# Mutations in an antibody Fv modelled against a LuxR-type helix-turn-helix protein

Target, an HTH luxR-type domain-containing protein from Actinomycetes: MTALRQGGPDGAQALLTARQTEVVRLAALGLTAKETARRLGISKNTVDEHLSEARRRVGATTKSHLVGWAVASGIVPG

Starting antibody Fv: VH: QITLKESGPTLVKPTQTLTLTCTFSGFSLSTPNTDVSWIRQPPGKALEWLASIDRLDFKVYNPSLKSRLTVTKDTSKNQVVLTMTNMDPVDTATYYCARGTARGFDYWGQGTLVTVSS VL: DIQMTQSPSSLSTSVGDRVTITCRASQDISKNLAWYQQKPGKAPKLLIYDATSLQSGVASRFSGSGSGTDFTFTISSLQPEDVATYFCQQDNSVPLTFGQGTKLEIK

Co-folded model of the target and the binder:
């Protein structure tokens, strides 16, 4: 995990857009990009873009790091 | 061994409701990243995806048919049920259930031909 | 909806020939494309997933290539048991959509 901007759910959500937050939450629940796309009614390409940008914004290098950050930041209930 | 099998009526009159059951074995819908889909094929025509249901009971429908479709599951019986209302002769097709994963539809039932005729 | 258009609609060729079938998506689907084989009276069989990956248990003479909107399916040396209809399917977006199929016959 690279440095996070701040702790707590409110600070973490300010770092991500609403749609990025939705995508990250579903990823943390174990949904694949294809399952996430179907649930949100968007393309898999769009889900992949949201995940990529979310990783960049939080300083995570992998999806696993991004999910770990989301759990630690309280975006996903522990 | 993974298997799926479709069951239900083979002849339906126009306006009636079709109910098909997919019974499967060798996997469970409690398995992560797994869904069961319904897919139909009119004689001589392309396959058309209808609906999917996953382990979290999340249901996805083809938007063109959404108002006519309901999919449900019984995880303890390894069954998925499709209901399609207001059947019409154009709905005559072979109906398949298939297991979906990140790799695609890797296991299919043998299919059941449903004929919609007066 | 993403339309999948296959070419050719039918093909007749000789045992041992290279067979090429193309599939075009109406929108960028990245590599979210599968190829299926369907023999008369039977359910489809998955051959290729993610545009290029060979499904387990599928003969190595089958292959796929492409990304974005243009995809190619190849049989390197046609065998008698390969007589079937072949079709592509995108799993990028709901509704999942299939190509109309290419009927392959032997001369």
């Amino acid at each position: 995990m690279t440095a996070l901007r701040q702790g707590g759910p409110d600070g973490a959500q300010a770092l991500l857009t609403a749609r990025q937050t939705e995508v990250v939450r579903l990823a943390a629940l174990g949904l694949t990009a294809k399952e996430t796309a179907r649930r949100l009614g968007i393309s898999k390409n769009t889900v992949d873009e949201h995940l990529s940008e979310a990783r960049r914004r939080v300083g995570a290098t992998t999806k696993s790091h991004l999910v770990g950050w989301a759990v630690a930041s309280g975006i996903v209930p522990g | 061994q993974i298997t799926l099998k479709e069951s239900g009526p083979t002849l339906v009159k126009p306006t009636q409701t079709l109910t098909l059951t997919c019974t499967f074995s060798g996997f469970s819908l409690s398995t992560p990243n797994t869904d069961v889909s319904w897919i139909r094929q009119p004689p001589g025509k392309a396959l058309e995806w209808l609906a999917s249901i996953d382990r979290l009971d999340f249901k996805v429908y083809n938007p063109s048919l959404k108002s006519r479709l309901t999919v449900t599951k019984d995880t303890s019986k390894n069954q998925v049920v499709l209901t399609m209302t207001n059947m019409d002769p154009v709905d005559t097709a072979t109906y398949y259930c298939a297991r979906g994963t990140a790799r695609g539809f890797d296991y299919w039932g043998q299919g059941t031909l449903v004929t919609v005729s007066s | 909806d993403i339309q999948m258009t296959q070419s050719p609609s039918s093909l007749s060729t000789s045992v041992g020939d290279r067979v090429t079938i193309t599939c075009r998506a109406s929108q960028d689907i990245s590599k979210n494309l599968a190829w299926y084989q369907q023999k008369p009276g039977k359910a489809p069989k998955l051959l290729i997933y993610d545009a290029t990956s060979l499904q387990s248990g599928v003969a190595s003479r089958f292959s796929g290539s492409g990304s974005g909107t243009d995809f190619t399916f190849t049989i390197s040396s046609l065998q008698p048991e390969d007589v079937a209809t072949y079709f592509c399917q995108q799993d990028n977006s709901v509704p999942l959509t299939f190509g109309q199929g290419t009927k392959l016959e032997i001369k």

The site comprises two helical stretches of the target, one bearing Lys34, Glu35, Arg38 and Arg39 and the other Lys44 and Asn45, with their adjoining loops. The antibody's heavy chain (HC) and light chain (LC) initially meet this largely basic surface with aspartates: HC Asp35 pairs with target Arg38, HC Asp54 with target Arg39, and LC Asp50 and Asp91 with target Lys34. HC Phe58 lies against both arginines. Numbering is sequential along each chain.

All structures and binding effects described here are computed predictions rather than measurements.

## Step 1: LC Leu96 to Trp

With LC Leu96 changed to Trp, the complex is predicted to be less stable. The leucine, in CDR-L3, only grazes target Arg38, and the variant has no reliable pose. The bulky indole may not fit here. The starting design remains the running best.

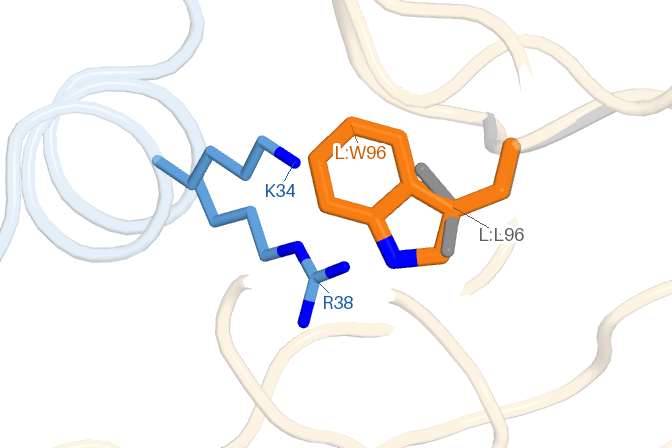
LC Leu96 to Trp, overlaid on the earlier pose, with the old side chain gray, the new one orange, and target Lys34 and Arg38 blue. Throughout, dashed lines are the polar contacts of just the one model drawn; the text follows the consensus of the predictions, so the two can differ.

## Step 2: HC Asn33 to Asp and HC Asp35 to Phe

In silico, these CDR-H1 mutations should lower affinity. HC Asn33 rests against target Thr32, and HC Asp35 forms a salt bridge with target Arg38; the variant cannot be placed with confidence. Phenylalanine cannot supply that charge pairing, a plausible cause, although neither mutation is tested alone.

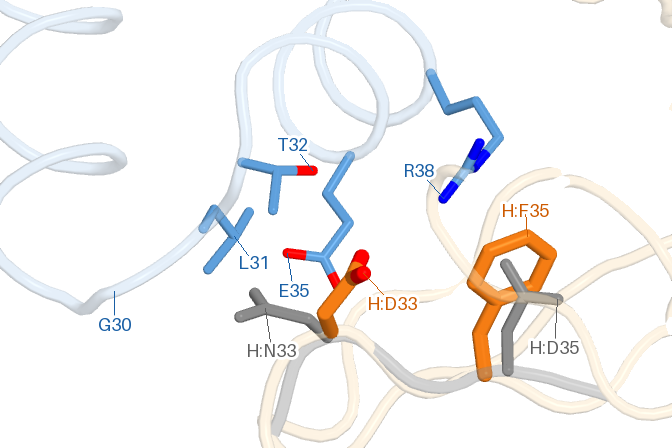
HC Asn33 to Asp and Asp35 to Phe, with target Thr32, Glu35 and Arg38.

## Step 3: LC Ser93 to Arg and LC Leu96 to Thr

For this CDR-L3 pair, predicted binding moves downward. LC Ser93 and Leu96 make only marginal contact with target Ser43 and Arg38, respectively, and no dependable pose emerges for their replacements. Added positive charge may be unwelcome beside a basic surface, but the contacts do not settle the cause.

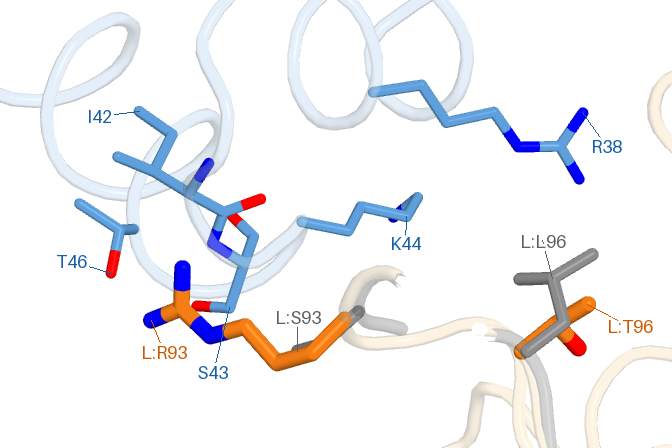
LC Ser93 to Arg and Leu96 to Thr, overlaid on the earlier pose, with target Arg38, Ser43 and Lys44.

## Step 4: LC Ser93 to Met

Here LC Ser93 to Met greatly raises predicted binding, and the variant becomes the running best. Methionine packs against target loop residue Ser43, which serine scarcely reaches. Elsewhere, HC Arg55 gains a salt bridge with target Glu35, while LC Val94 eases away from target Arg38. The longer, flexible side chain probably fills a gap and may adjust how the whole Fv sits.

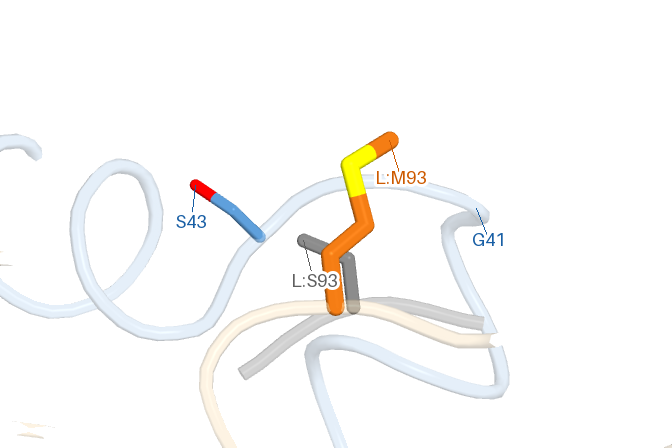
LC Ser93 to Met, with target Gly41 and Ser43.

## Step 5: HC Arg55 to Leu

The HC Arg55 to Leu variant is predicted to bind worse than the running best. The CDR-H2 arginine pairs with target Glu35 and hydrogen-bonds to the backbone of target Gly30, whereas nonpolar leucine holds no lasting contact. HC Asn33 picks up hydrogen bonds to both partners, apparently without making up for the salt bridge.

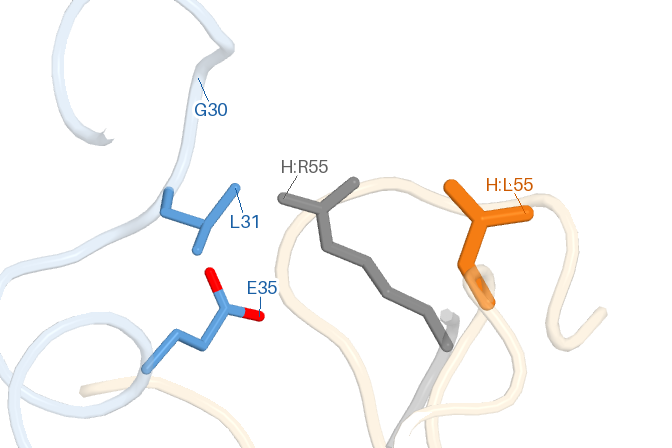
HC Arg55 to Leu, with target Gly30, Leu31 and Glu35.

## Step 6: HC Asp54 to Gln

If HC Asp54 becomes Gln, the complex is expected to be far less stable. The aspartate bridges to target Arg39 while sitting near the like charge of target Glu35. Neutral glutamine would remove both interactions, and the variant has no trustworthy pose, suggesting that the attraction outweighs the repulsion.

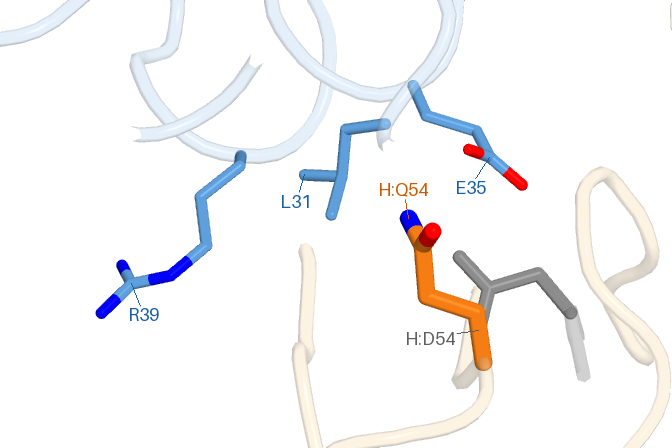
HC Asp54 to Gln, with target Leu31, Glu35 and Arg39.

## Step 7: HC Asp35 to Glu and HC Arg55 to Lys

By computation, these mutations should reduce affinity, although both preserve charge. In the running best, HC Asp35 pairs with target Lys34 and Arg38; glutamate keeps only the latter. HC Lys55 loses the arginine's hold on target Gly30 and Glu35, to which HC Asn33 again bonds. Side-chain geometry thus seems to matter as well as charge.

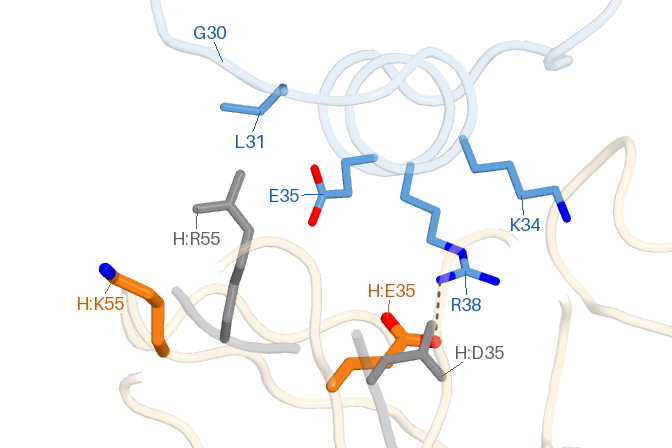
HC Asp35 to Glu and Arg55 to Lys, with target Gly30, Lys34, Glu35 and Arg38.

## Step 8: HC Arg55 to Gln and LC Asn92 to Gly

The predicted direction for this pair is steeply downward. LC Asn92 normally hydrogen-bonds to the backbones of target Lys44 and Asn45, and the variant's placement is uncertain. Glutamine cannot reproduce the HC Arg55 salt bridge to target Glu35, and glycine may loosen CDR-L3; either could contribute.

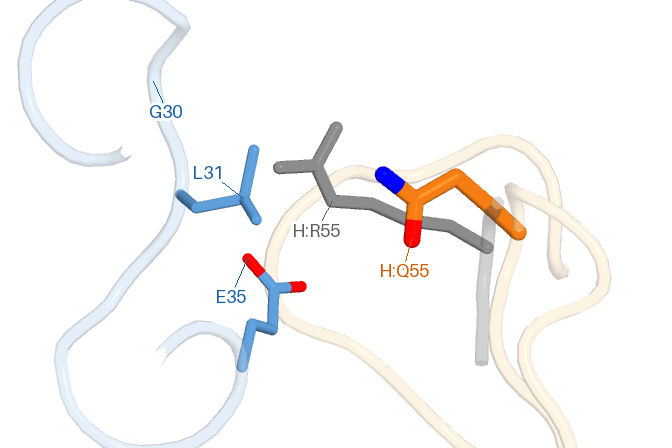
HC Arg55 to Gln, overlaid on the earlier pose, with target Gly30, Leu31 and Glu35.

## Step 9: LC Asn92 to Tyr and LC Met93 to Ser

Here the two mutations sharply lower modelled binding. They replace neighbours that grip the target from Ser43 to Asn45, and no convincing pose results. Reversing the favorable methionine mutation of step 4 probably explains some of the loss, leaving the tyrosine's own effect unknown.

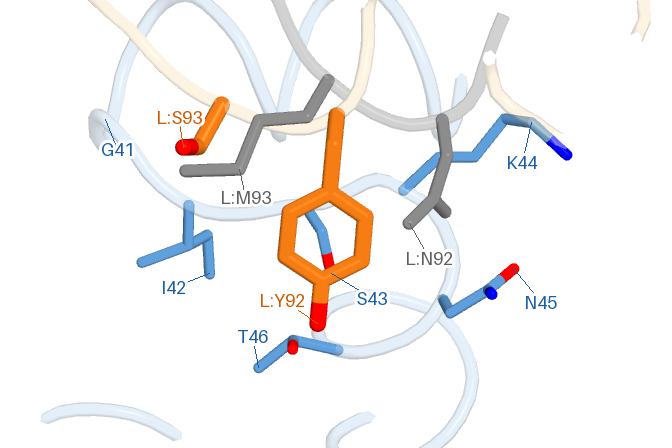
LC Asn92 to Tyr and Met93 to Ser, with target Ser43, Lys44 and Asn45.

## Step 10: LC Asn32 to Gly

The LC Asn32 to Gly variant is expected to bind much worse. This CDR-L1 asparagine lies against target Lys44 and hydrogen-bonds to it. With glycine, the Fv finds no well-defined placement, which suggests that a side chain is needed here to support the lysine.

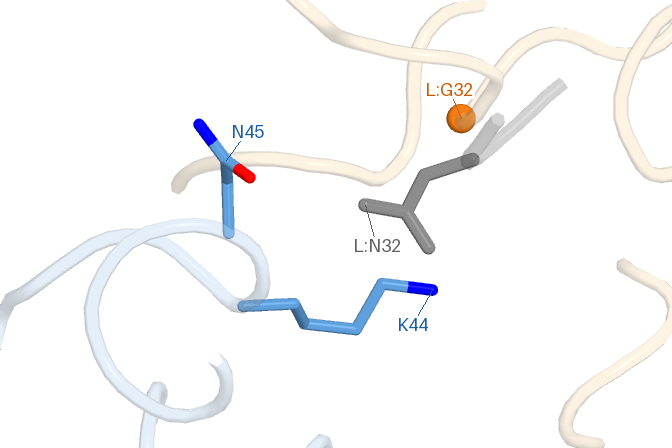
LC Asn32 to Gly, with target Lys44 and Asn45.

## Step 11: HC Arg55 to Gln and LC Val94 to Pro

Once the binder acquires both mutations, the modelled complex is far less stable. The pose also changes: HC Gln55 bonds to the backbone of target Gly41 instead of engaging target Gly30 and Glu35, and LC Pro94 meets target Asp48, whereas valine brushed target Arg38. These contacts appear to reflect a poorer overall arrangement, which cannot be assigned to either mutation.

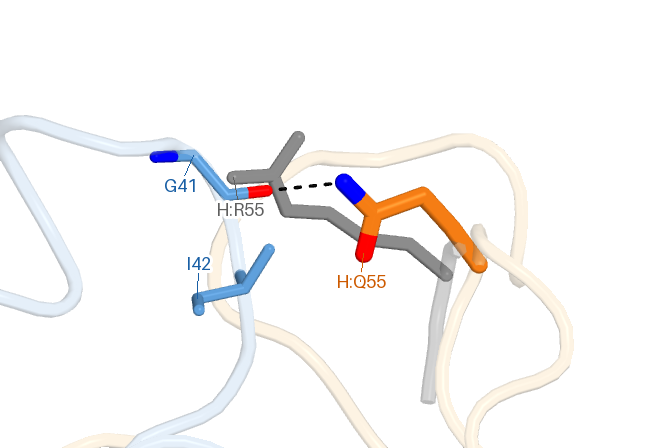
HC Arg55 to Gln, with the old binder overlaid on the new pose beside target Gly41 and Ile42.

## Step 12: HC Val60 to Leu

In silico, HC Val60 to Leu should weaken affinity. Both side chains sit against target Arg38, and the variant even loses the close approach of like charges between HC Asp54 and target Glu35. The contacts do not explain the decline.

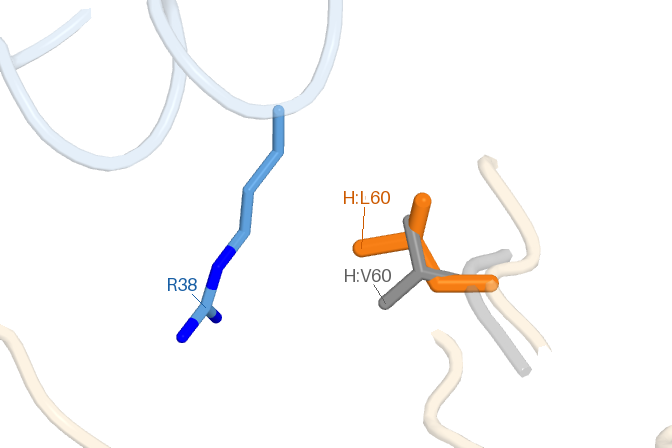
HC Val60 to Leu, with target Arg38.

## Step 13: LC Ser30 to His and LC Asn32 to Tyr

For this CDR-L1 pair, computed binding moves upward, and both mutations enter the running best. LC His30 packs against target Asn45, as serine did. LC Tyr32 gives up the hydrogen bond to target Lys44 but lies along target Lys44 and Asn45 and bonds to target Asp48. HC Asn33 also gains hydrogen bonds to target Thr32 and, through its backbone, to target Lys34 and Glu35. Tyrosine's broad ring and distant hydroxyl plausibly suit this helix, though its contribution is not isolated.

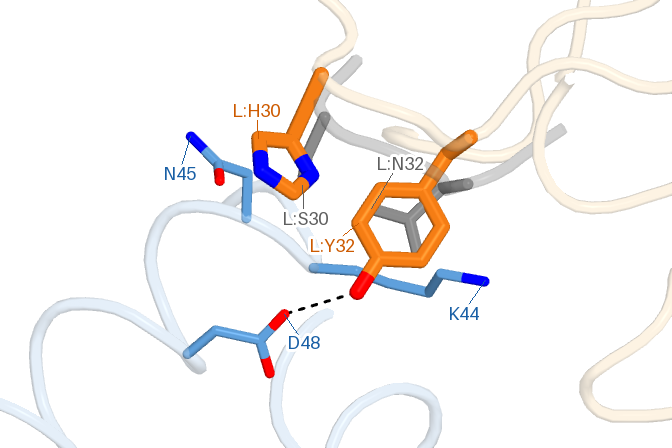
LC Ser30 to His and Asn32 to Tyr, with target Lys44, Asn45 and Asp48.

## Step 14: HC Asp35 to Glu and LC Asn92 to Ser

Here the paired mutations lower predicted binding. HC Glu35 retains the salt bridges to target Lys34 and Arg38 and adds packing on the lysine. LC Ser92 keeps the main-chain bond to target Lys44 but lacks asparagine's side-chain bonds to the backbones of target Lys44 and Asn45. That loss may outweigh the gains, which include new contacts from LC Asp91 and Val94 to target Arg38, but the glutamate could also carry a cost.

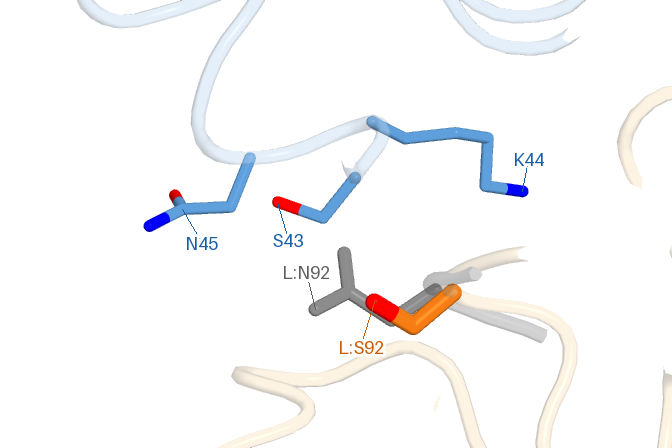
LC Asn92 to Ser, with target Ser43, Lys44 and Asn45.

## Step 15: HC Arg55 to Lys and LC Tyr32 to Asn

This double variant is computed to bind far worse. It removes both the arginine that holds target Gly30 and Glu35 and the tyrosine that reaches target Asp48, and its pose is unresolved. Weakening two separate parts of the interface at once may account for the large drop.

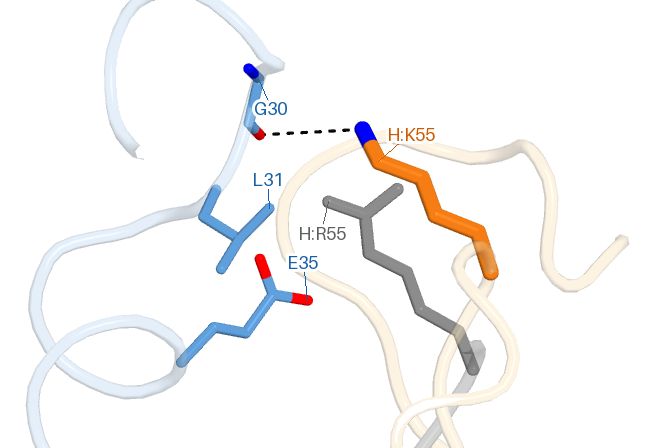
HC Arg55 to Lys, with target Gly30, Leu31 and Glu35.

## Step 16: LC Asp91 to Trp and LC Met93 to Asn

With these CDR-L3 mutations, the complex is predicted to be much less stable. In the running best, LC Asp91 holds target Lys44 by a salt bridge and a backbone hydrogen bond, while LC Met93 covers target Ile42 and Ser43. The variant cannot be positioned reliably. Lost charge, added bulk and reduced packing are all possible causes.

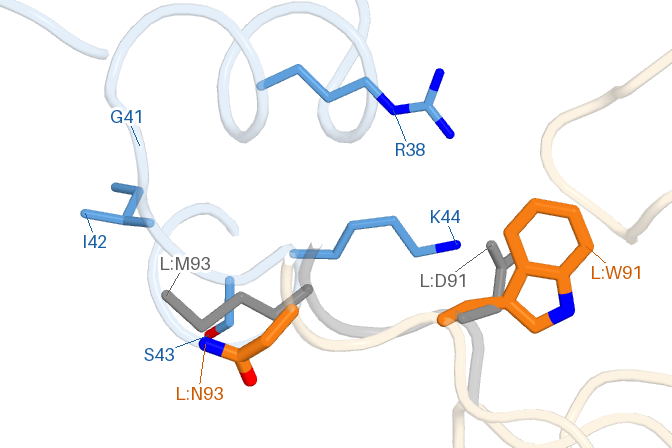
LC Asp91 to Trp and Met93 to Asn, overlaid on the earlier pose, with target Arg38, Ile42, Ser43 and Lys44.

## Step 17: HC Asn33 to Gly and LC His30 to Asn

In the model, these mutations should raise affinity, and both join the running best. HC Gly33 gives up contact with target Thr32 but keeps its backbone hydrogen bonds to target Lys34 and Glu35. LC Asn30 still packs against target Asn45 and adds a hydrogen bond to it.

Other contacts lapse: HC Leu56 with target Leu31, HC Thr101 with target Lys34, and LC Tyr32 with target Asn45. The new amide bond or an easier backbone fit at the glycine may outweigh these losses, but the effects are not separated.

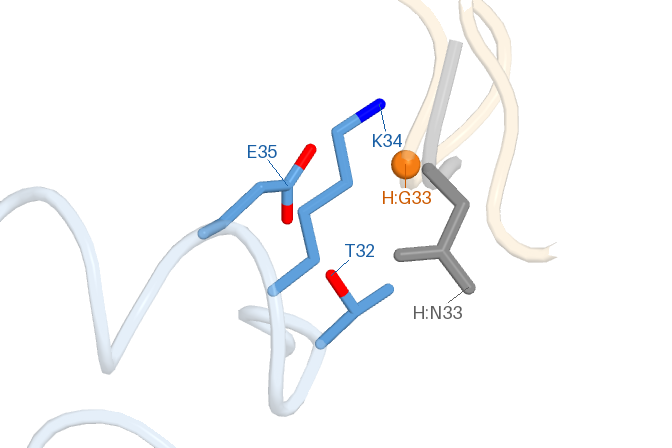
HC Asn33 to Gly, with target Thr32, Lys34 and Glu35.

## Step 18: HC Leu56 to Phe and LC Tyr32 to Asn

The direction of predicted binding for this pair is downward. HC Phe56 settles against target Leu31 and Arg39, which leucine only skims. LC Asn32 stays against target Lys44 and bonds to it, but loses the link to target Asp48. Hydrogen bonds from LC Asn30 to target Asn45 and from LC Asp91 to target Lys44 also disappear. The added packing seems not to compensate for the weakened LC network.

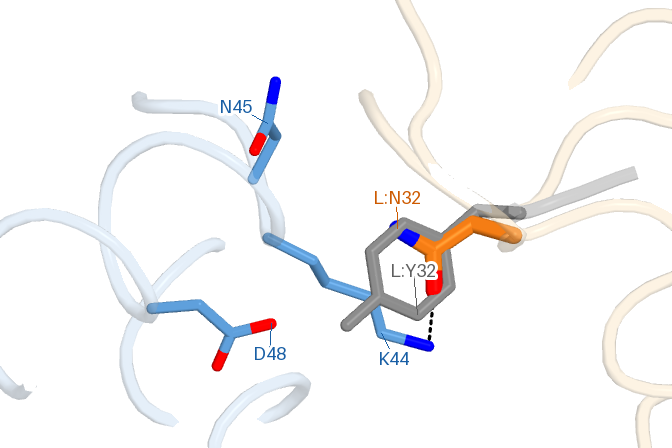
LC Tyr32 to Asn, with target Lys44, Asn45 and Asp48.

## The resulting design

The overall best is the design from step 17, which carries HC Asn33 to Gly, LC Ser30 to Asn, LC Asn32 to Tyr and LC Ser93 to Met. It is predicted to bind far better than the starting Fv, and its interface is modelled with confidence.

Final sequence: VH: QITLKESGPTLVKPTQTLTLTCTFSGFSLSTPGTDVSWIRQPPGKALEWLASIDRLDFKVYNPSLKSRLTVTKDTSKNQVVLTMTNMDPVDTATYYCARGTARGFDYWGQGTLVTVSS VL: DIQMTQSPSSLSTSVGDRVTITCRASQDINKYLAWYQQKPGKAPKLLIYDATSLQSGVASRFSGSGSGTDFTFTISSLQPEDVATYFCQQDNMVPLTFGQGTKLEIK

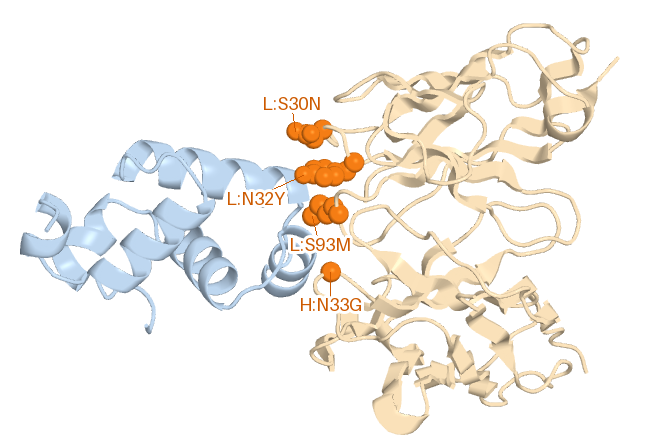
The whole final complex, with the target pale blue, the binder pale orange and the side chains that differ from the start as orange spheres.

## What the target asks of a binder

Along the target helix from Lys34 to Arg39, the predictions favor complementary charges of particular shapes: HC Asp35 for target Lys34 and Arg38, HC Asp54 for target Arg39, and HC Arg55 for target Glu35 and the nearby Gly30 backbone. HC Phe58, HC Val60 and LC Val94 supply nonpolar packing around the target arginines. At HC position 33, glycine's backbone bonds appear sufficient.

From target Ser43 to Asp48, they favor close packing combined with polar bonds. That means a long, flexible nonpolar side chain at LC Met93, a ring with a hydroxyl at LC Tyr32, an acid at LC Asp91 for target Lys44, and amides at LC Asn30 and Asn92 for target Asn45.

Single mutations argue against neutralizing HC Asp54, making HC Arg55 nonpolar, removing the side chain at LC position 32, or enlarging HC Val60 or LC Leu96. Paired mutations caution, less directly, against replacing LC Asn92 and against even the charge-preserving HC Asp35 to Glu and HC Arg55 to Lys. Overall, the predictions favor keeping the HC salt bridges intact while improving the LC fit around target Ser43 to Asp48.